Mutating a nanobody against a BrnT family toxin

The site on this BrnT family toxin from an Alphaproteobacteria bacterium poses a mixed chemical problem. Its helices, strands and loops place nonpolar side chains beside charged ones, so a binder must cover greasy surface without leaving polar groups buried and unpaired. All structures and binding effects described here are computed, and none has been measured.

Target sequence: MDEISKASYEEFDWHDEKRKTNINKHKIDFVDATRDIFPFIHVIIPARKEGDEQRYKAIGESNGNIITVIFTERNEGRLCWVISARRARKGEKDEYINIIRNGQQKEKT

The starting binder is a nanobody (VHH) of 114 residues: QVQLVESGGGLVQAGGSLRLSCAASGSSISRYIVGWYRQAPGKQRELVAAILRIGEPIYADSVKGRFTLSRDNAKNTVYLQMNSLKPEDTAVYYCNVFGNRNYWGQGTQVTVSS

Predicted starting complex, target first:
Amino acid sequence: MDEISKASYEEFDWHDEKRKTNINKHKIDFVDATRDIFPFIHVIIPARKEGDEQRYKAIGESNGNIITVIFTERNEGRLCWVISARRARKGEKDEYINIIRNGQQKEKT
Amino acid sequence: QVQLVESGGGLVQAGGSLRLSCAASGSSISRYIVGWYRQAPGKQRELVAAILRIGEPIYADSVKGRFTLSRDNAKNTVYLQMNSLKPEDTAVYYCNVFGNRNYWGQGTQVTVSS
């Protein structure tokens, strides 16, 4: 459950109004967040399910900060649908740093 | 592919200092988390120090205040300044670059005598 997990997504997408709102509220653009997080070391953990939709947190580094990207998977796991991106909370930072401390990360495949 | 070459290990008296270097080639280290791990015989490999891509250093509690990690992006090199060395610091020290894959150097021996 709390194991390091890396996912390779073919596409990233989002609702355009959510992208705009996220920039205003968190000063983080989804374009930058996904570009900075997913090709590099990050951790994915499950988040609270919303209705029928399982959400996830991807925690990694972007633009001078450790951030958390909230997303759901679509198209049989090929599409990362971004819901929000914000600075990581202390517990999320700890999860990310613990992976580095332990020197363990799950291979992409 | 990232290749890593460590240097600077050796024998030193307790209380002394050493500076380890790790030169990287094949990719810019500014795109990765970089740092040092160590392993003494019969022990698990443990983090010594790492510097995040954002530039924030993290240190093992056992070395905090004594070791300083730095990164020179222009030289594509990471350094570990080790001060106030103790016999407990004796280990093989490995340079590490974390990205989609982990890249490791071959290691450099540090021996601290009393």

Numbering is sequential along each chain rather than by an antibody scheme. Every mutation is in the binder, and each mutant is made from and compared with the current lead, initially the starting design.

L52Y replaces a CDR2 leucine that rests against the target's E61. On a first pass, it is predicted to hurt binding. The mutant has no reliable pose, so the cause is uncertain, although a rigid aromatic ring may be too large here.

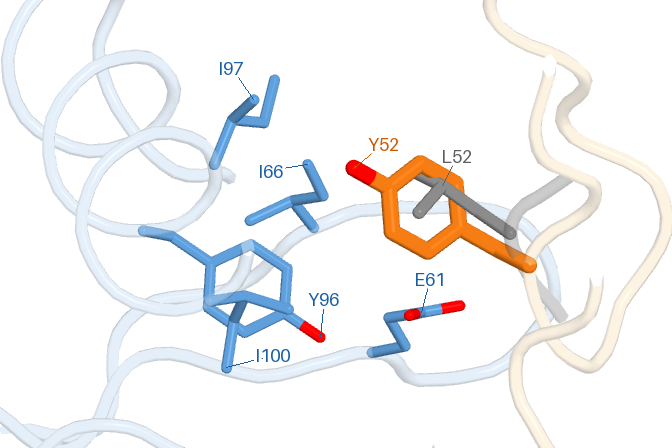
L52Y near the target's E61, I66, Y96, I97 and I100, with the old side chain gray, the new one orange and target residues blue. Only one of the repeated predictions is pictured each time, with dashes for its possible hydrogen bonds; some don't hold up in repeat predictions, and the text doesn't count them.

R53N, F98L and N102Y come together. In CDR2, R53 lies against the target's F40 and E61 and hydrogen-bonds to the backbone of D36 and E61. In CDR3, F98 covers the target's I41 and I100, while N102 has no lasting contact. When the three are introduced, the modelled complex is weaker. No dependable pose emerges, and no single mutation can be blamed.

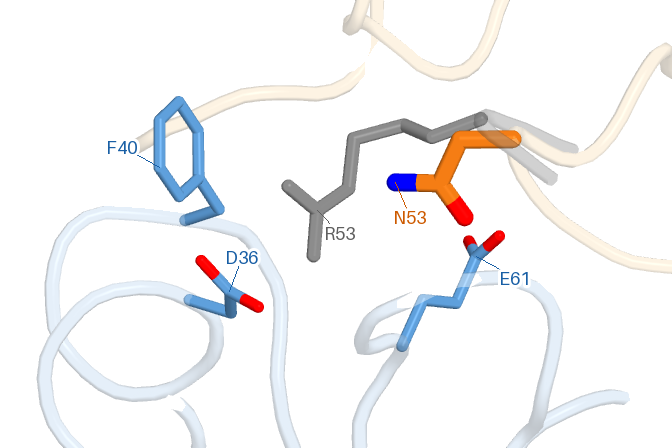
R53N, with the mutant laid onto the earlier design's pose, beside the target's D36, F40 and E61.

I54V shortens a CDR2 residue that meets the target's E61, G64 and N65, and G99H enlarges a CDR3 glycine that grazes the target's I41. With this pair, the binder is expected to grip worse. Its placement is uncertain, leaving lost packing and added bulk both possible as causes.

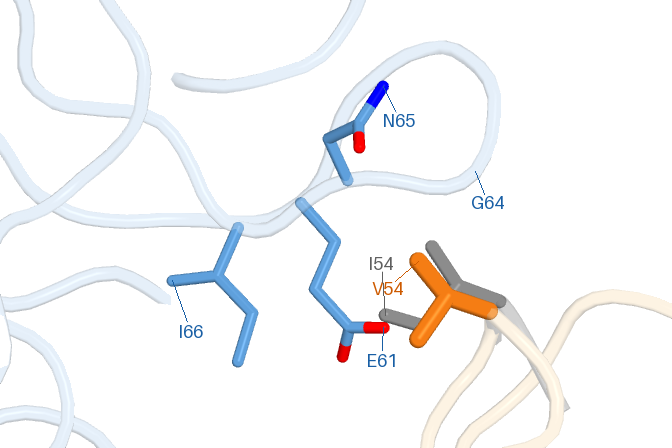
I54V beside the target's E61, G64, N65 and I66.

F98V removes the ring lying on the target's I41 and I100, and G99S adds a small polar side chain near I41. The prediction is that they help binding, and the mutant becomes the current lead. The pose shifts: the binder's V98 only brushes the target, S99 settles on the target's I41, and L52 reaches the target's I100. Hydrogen bonds from the binder's Y37 and R53 to the target's I100 and D36 backbones disappear. The pair may allow better seating, but their contributions cannot be separated.

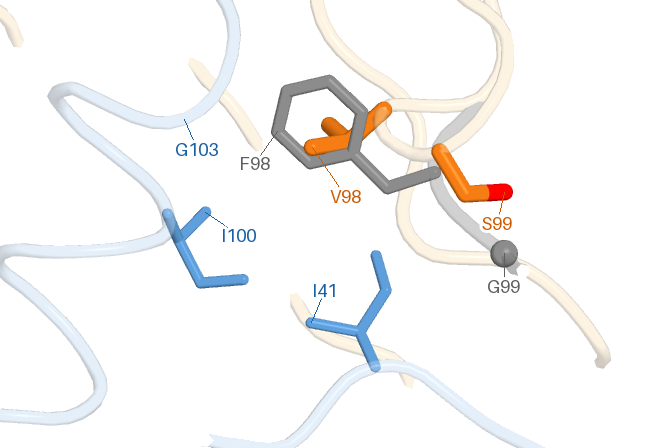
F98V and G99S beside the target's I41, I100 and G103.

A50Y enlarges a CDR2 alanine that only just reaches the target's I100. When it is introduced, the predicted complex is much weaker. The binder finds no convincing orientation, perhaps because the space cannot take a broad, stiff ring.

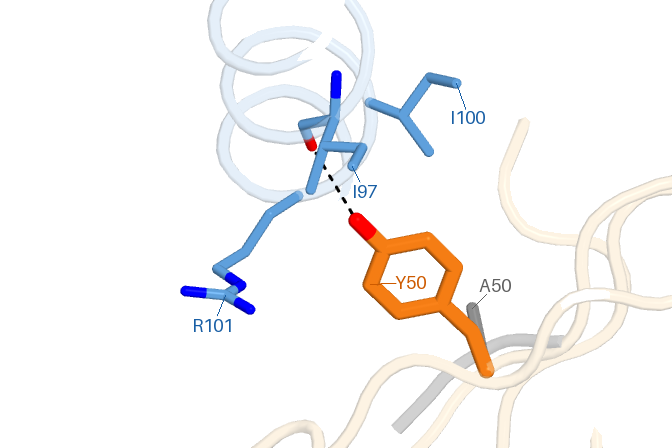
A50Y beside the target's I97, I100 and R101.

A50M changes the same alanine at the edge of the target's I100. With it, the binder grips better in the model, and the mutation is carried forward. M50 rests on that isoleucine and the pose shifts. The binder's R31 gains the target's F40, and Y37 and L47 gain the target's Q105, while L52 and I58 leave the target's I100. A flexible, unbranched side chain probably fills a gap that alanine leaves open and tyrosine overfills.

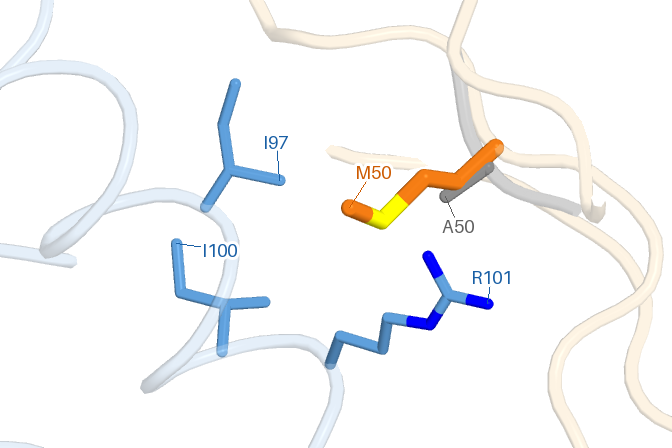
A50M beside the target's I97, I100 and R101.

The next mutant combines I54N, S99W and N102R. I54 lies on the target's E61, G64 and N65, S99 now only skims I41, and N102 hydrogen-bonds to the target's Q104 and E107. The combination is predicted to hurt binding badly. N54 keeps its backbone bond to E61 but packs only on G64. W99 reaches the target's F40 and bonds to the I41 backbone, while R102 trades the asparagine's hydrogen bonds for one to the target's I100 backbone. The binder's R31, I33 and Y37 also lose packing, which may outweigh the gains.

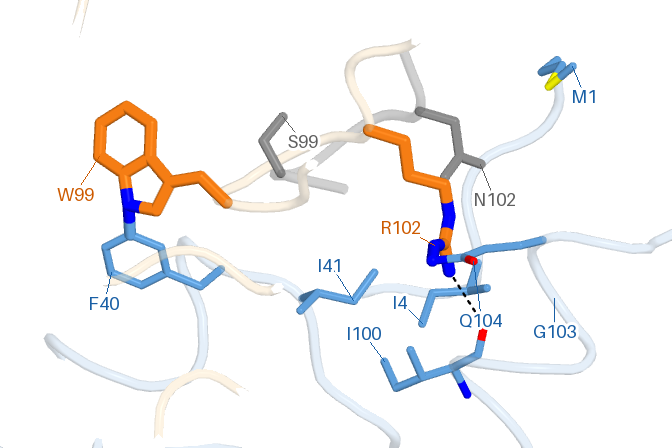
N102R and S99W among the target's M1, I4, F40, I41, I100, G103 and Q104.

E56I replaces a CDR2 glutamate that forms a salt bridge with the target's K93, and N102Q lengthens the amide bonded to the target's Q104 and E107. When both are introduced, the computed complex is weaker. I56 finds no partner, Q102 keeps Q104 but loses E107, and the binder's L47 loses its backbone bond to the target's Q105. Any of these polar losses could contribute.

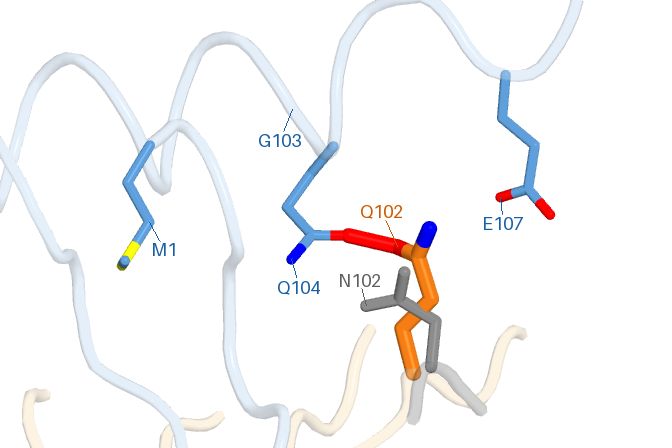
N102Q beside the target's M1, G103, Q104 and E107.

R53K, I54Y and N102F alter the CDR2 pair gripping the target's E61 and the asparagine bonded to its Q104 and E107. With these mutations, the predicted grip is far worse. No trustworthy pose remains to show which matters most.

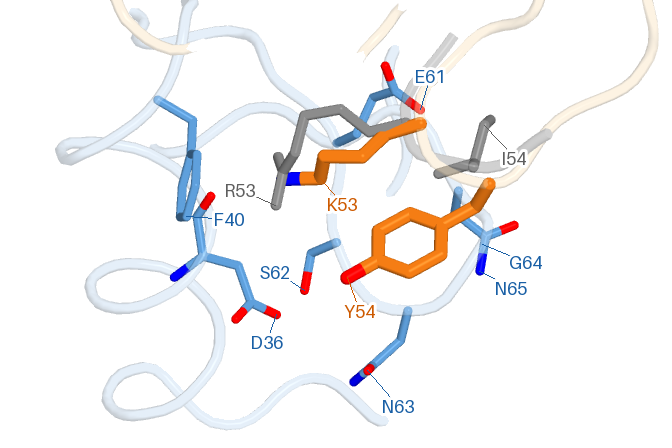
I54Y and R53K near the target's D36, F40, E61, S62, N63, G64 and N65.

R53Q alone changes the arginine that spans the target's F40 and E61. It is predicted to hurt binding severely. Q53 keeps its own backbone bond and its packing with E61, but loses F40 and the hydrogen bond to the E61 backbone. Arginine's reach and flat guanidinium group probably serve both contacts, and its charge suits this acidic neighborhood.

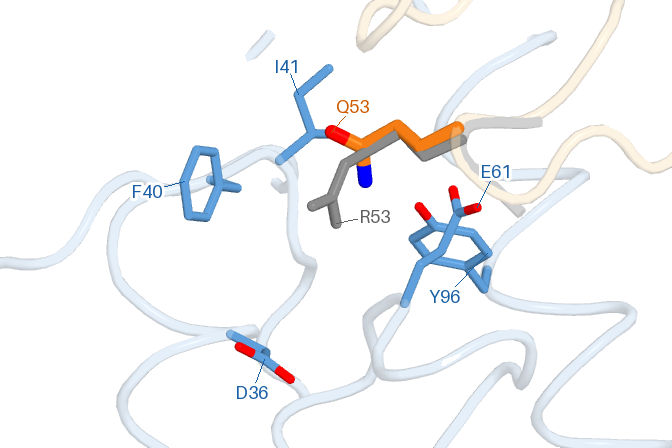
R53Q among the target's D36, F40, I41, E61 and Y96.

I33P replaces a CDR1 isoleucine lying between the target's I41 and I100. When it is introduced, the modelled complex is far weaker. P33 still touches both, but contacts rearrange elsewhere: the binder's Y37 and M50 gain the target's R101, Y37 and L47 lose its Q105, and V98 leaves I41. The local contacts do not explain the drop, though proline may distort the backbone.

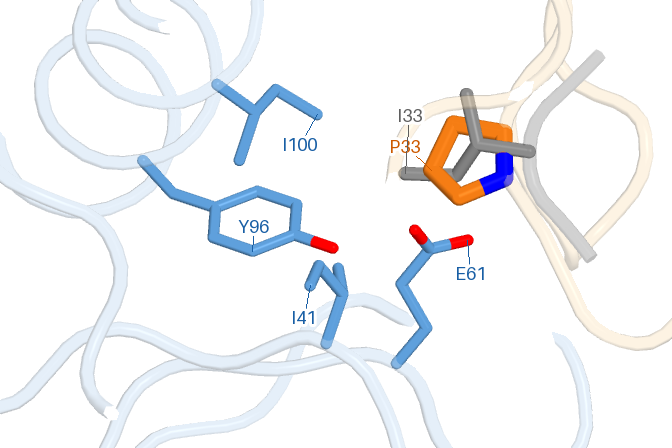
I33P beside the target's I41, E61, Y96 and I100.

I33S and I54S put serines in place of the isoleucines that meet the target's I41 and I100 and its E61, G64 and N65, respectively. With both, the binder is expected to grip much worse. It has no well-defined pose, plausibly because serine supplies little nonpolar surface at either site.

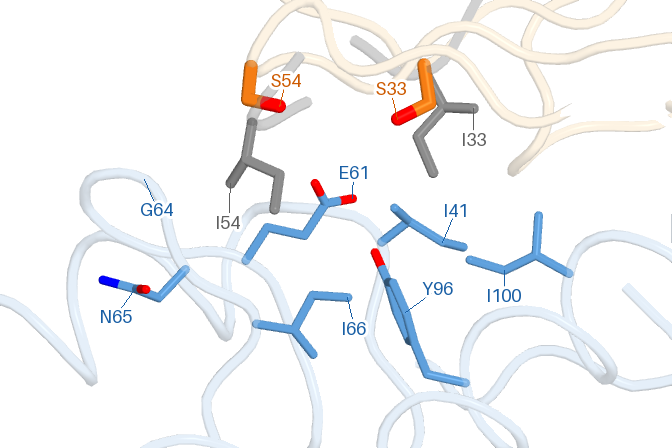
I54S and I33S, with the mutant laid onto the earlier design's pose, near the target's I41, E61, G64, N65, I66, Y96 and I100.

R31H and R53K replace the CDR1 and CDR2 arginines resting on the target's F40. The calculation suggests that they hurt binding. Neither new residue holds F40, K53 retains only part of the arginine's bonding to E61, and the binder's I33 leaves the target's I100. The drop is milder than for R53Q, perhaps because lysine preserves the charge, although this mutant does not isolate that effect.

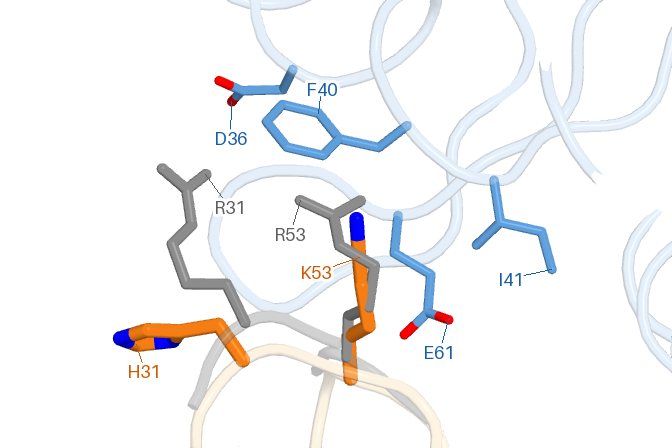
R53K and R31H beside the target's D36, F40, I41 and E61.

S99F puts a ring on the serine that skims the target's I41. When it is introduced, the predicted complex is weaker. Like the earlier tryptophan, F99 reaches the target's F40 and forms a backbone bond with I41, so the contacts leave the decline unexplained. Bulk here may strain CDR3.

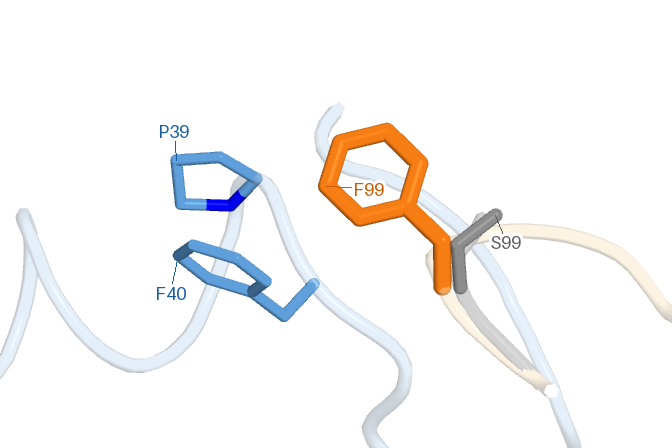
S99F beside the target's P39 and F40.

P57T in CDR2 accompanies N100Q and R101G in CDR3. Of the old residues, only the binder's N100 has a steady contact, a backbone hydrogen bond to the target's K6. With these mutations, the modelled grip is better, and all three enter the current lead. The binder's T57 and G101 stay clear of the target, its Q100 grazes the target's K6 and F38, and I33 gains the target's Y96. Altered loop flexibility could be responsible, but no mutation can be credited alone.

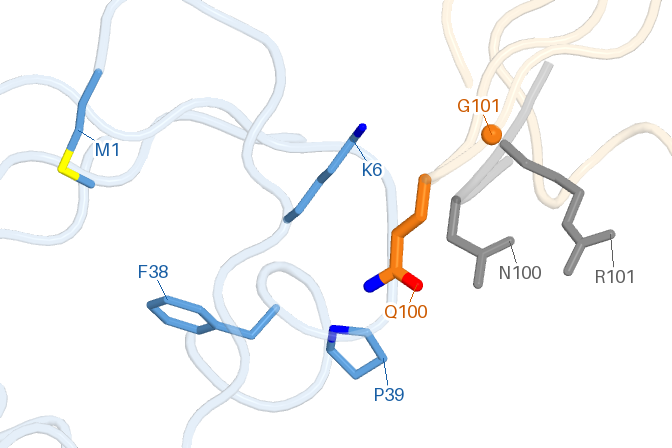
N100Q and R101G near the target's M1, K6, F38 and P39.

S28P changes a CDR1 serine with no lasting target contact. It appears binding-neutral in the prediction and is not retained. P28 also stays off the interface. The binder's M50 and V98 gain packing on the target's I100 while contacts with its Y96 and Q105 fade, changes that may cancel.

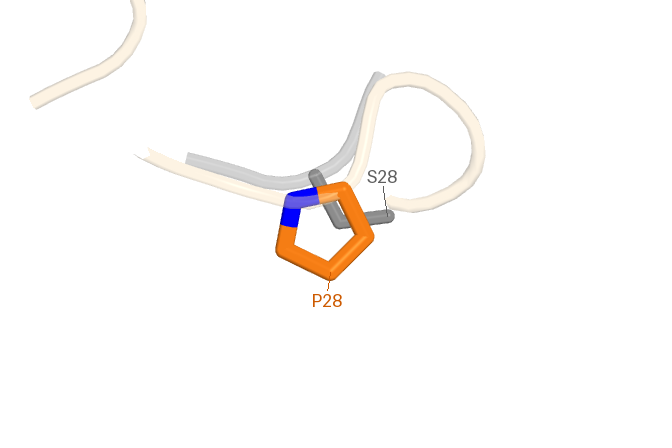
S28P, with no target residue close enough to be drawn.

V34M changes another CDR1 residue that does not engage the target. When it is introduced, the computed complex is tighter, and the mutant becomes the current lead. M34 makes no contact either, but the pose shifts. The binder's M50 lies on the target's I100 and R101, and V97 takes over from L47 in backbone bonding to the target's Q105, while some packing on the target's Y96 and Q104 is lost. This position usually faces the nanobody core, so methionine may act by repositioning its neighbors.

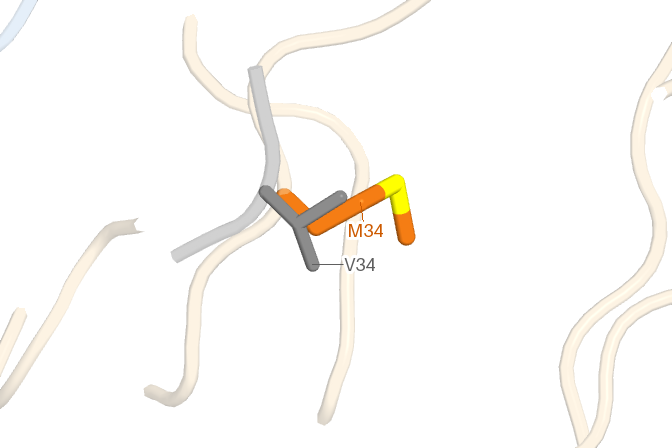
V34M, with no target residue near enough to appear.

N96S and S99T both lie in CDR3, where N96 brushes the target's Q105 and S99 now hydrogen-bonds to the backbone of the target's I100. With this pair, the binder is predicted to grip far worse. S96 loses contact, and T99 rests on the target's I41 without the serine's bond. The binder's V97, V98 and Q100 lose contacts too, suggesting that one or both mutations unseat the loop.

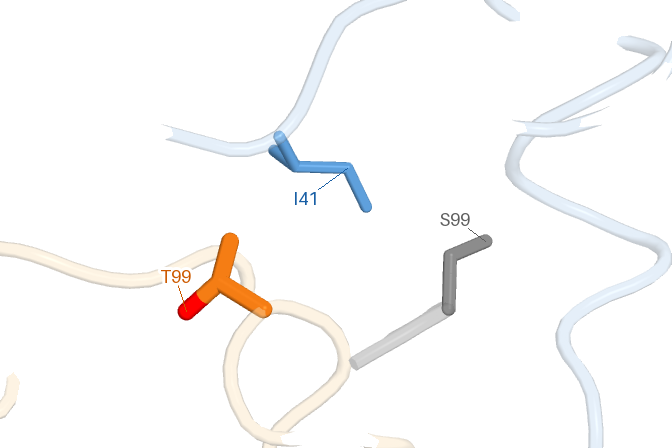
S99T beside the target's I41, with the old binder laid onto the new pose.

The best design overall carries V34M, A50M, P57T, F98V, G99S, N100Q and R101G. Its modelled interface is confident, and its predicted binding is far better than that of the start.

Final sequence: QVQLVESGGGLVQAGGSLRLSCAASGSSISRYIMGWYRQAPGKQRELVAMILRIGETIYADSVKGRFTLSRDNAKNTVYLQMNSLKPEDTAVYYCNVVSQGNYWGQGTQVTVSS

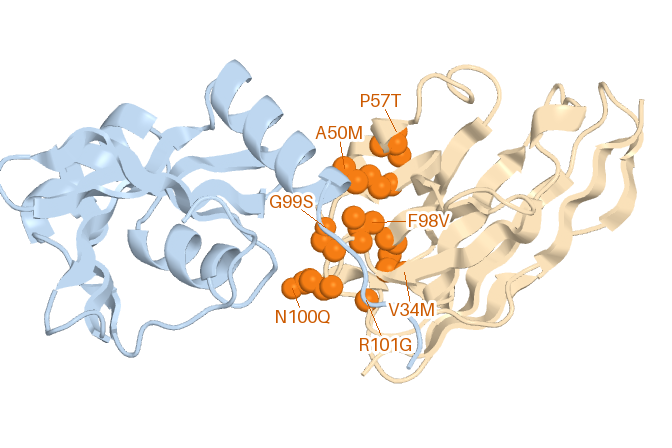
The whole final complex, with the target pale blue, the binder pale orange and side chains that differ from the start as orange spheres.

The predictions favor nonpolar, nonaromatic side chains around the target's I100 and I41, supplied by the binder's I33, M50 and V98, with M34 as indirect support. At the target's F40 and E61 they favor arginine at binder position 53, flanked by L52 and I54. The binder's I54 also covers the target's G64 to I66, and R31 adds packing on F40, although neither is tested alone.

Polar contacts complete the modelled interface. The binder's S99 bonds to the target's I100 backbone, Y37 and V97 bond to the target's Q105, and E56 and R45 pair with the target's K93 and E107. The predictions argue against tyrosine at binder positions 50 and 52, aromatic bulk at 99, proline at 33 and shorter replacements for R53. This target appears to want close-fitting side chains of moderate size around its isoleucines, with a long basic one reaching across F40 and E61.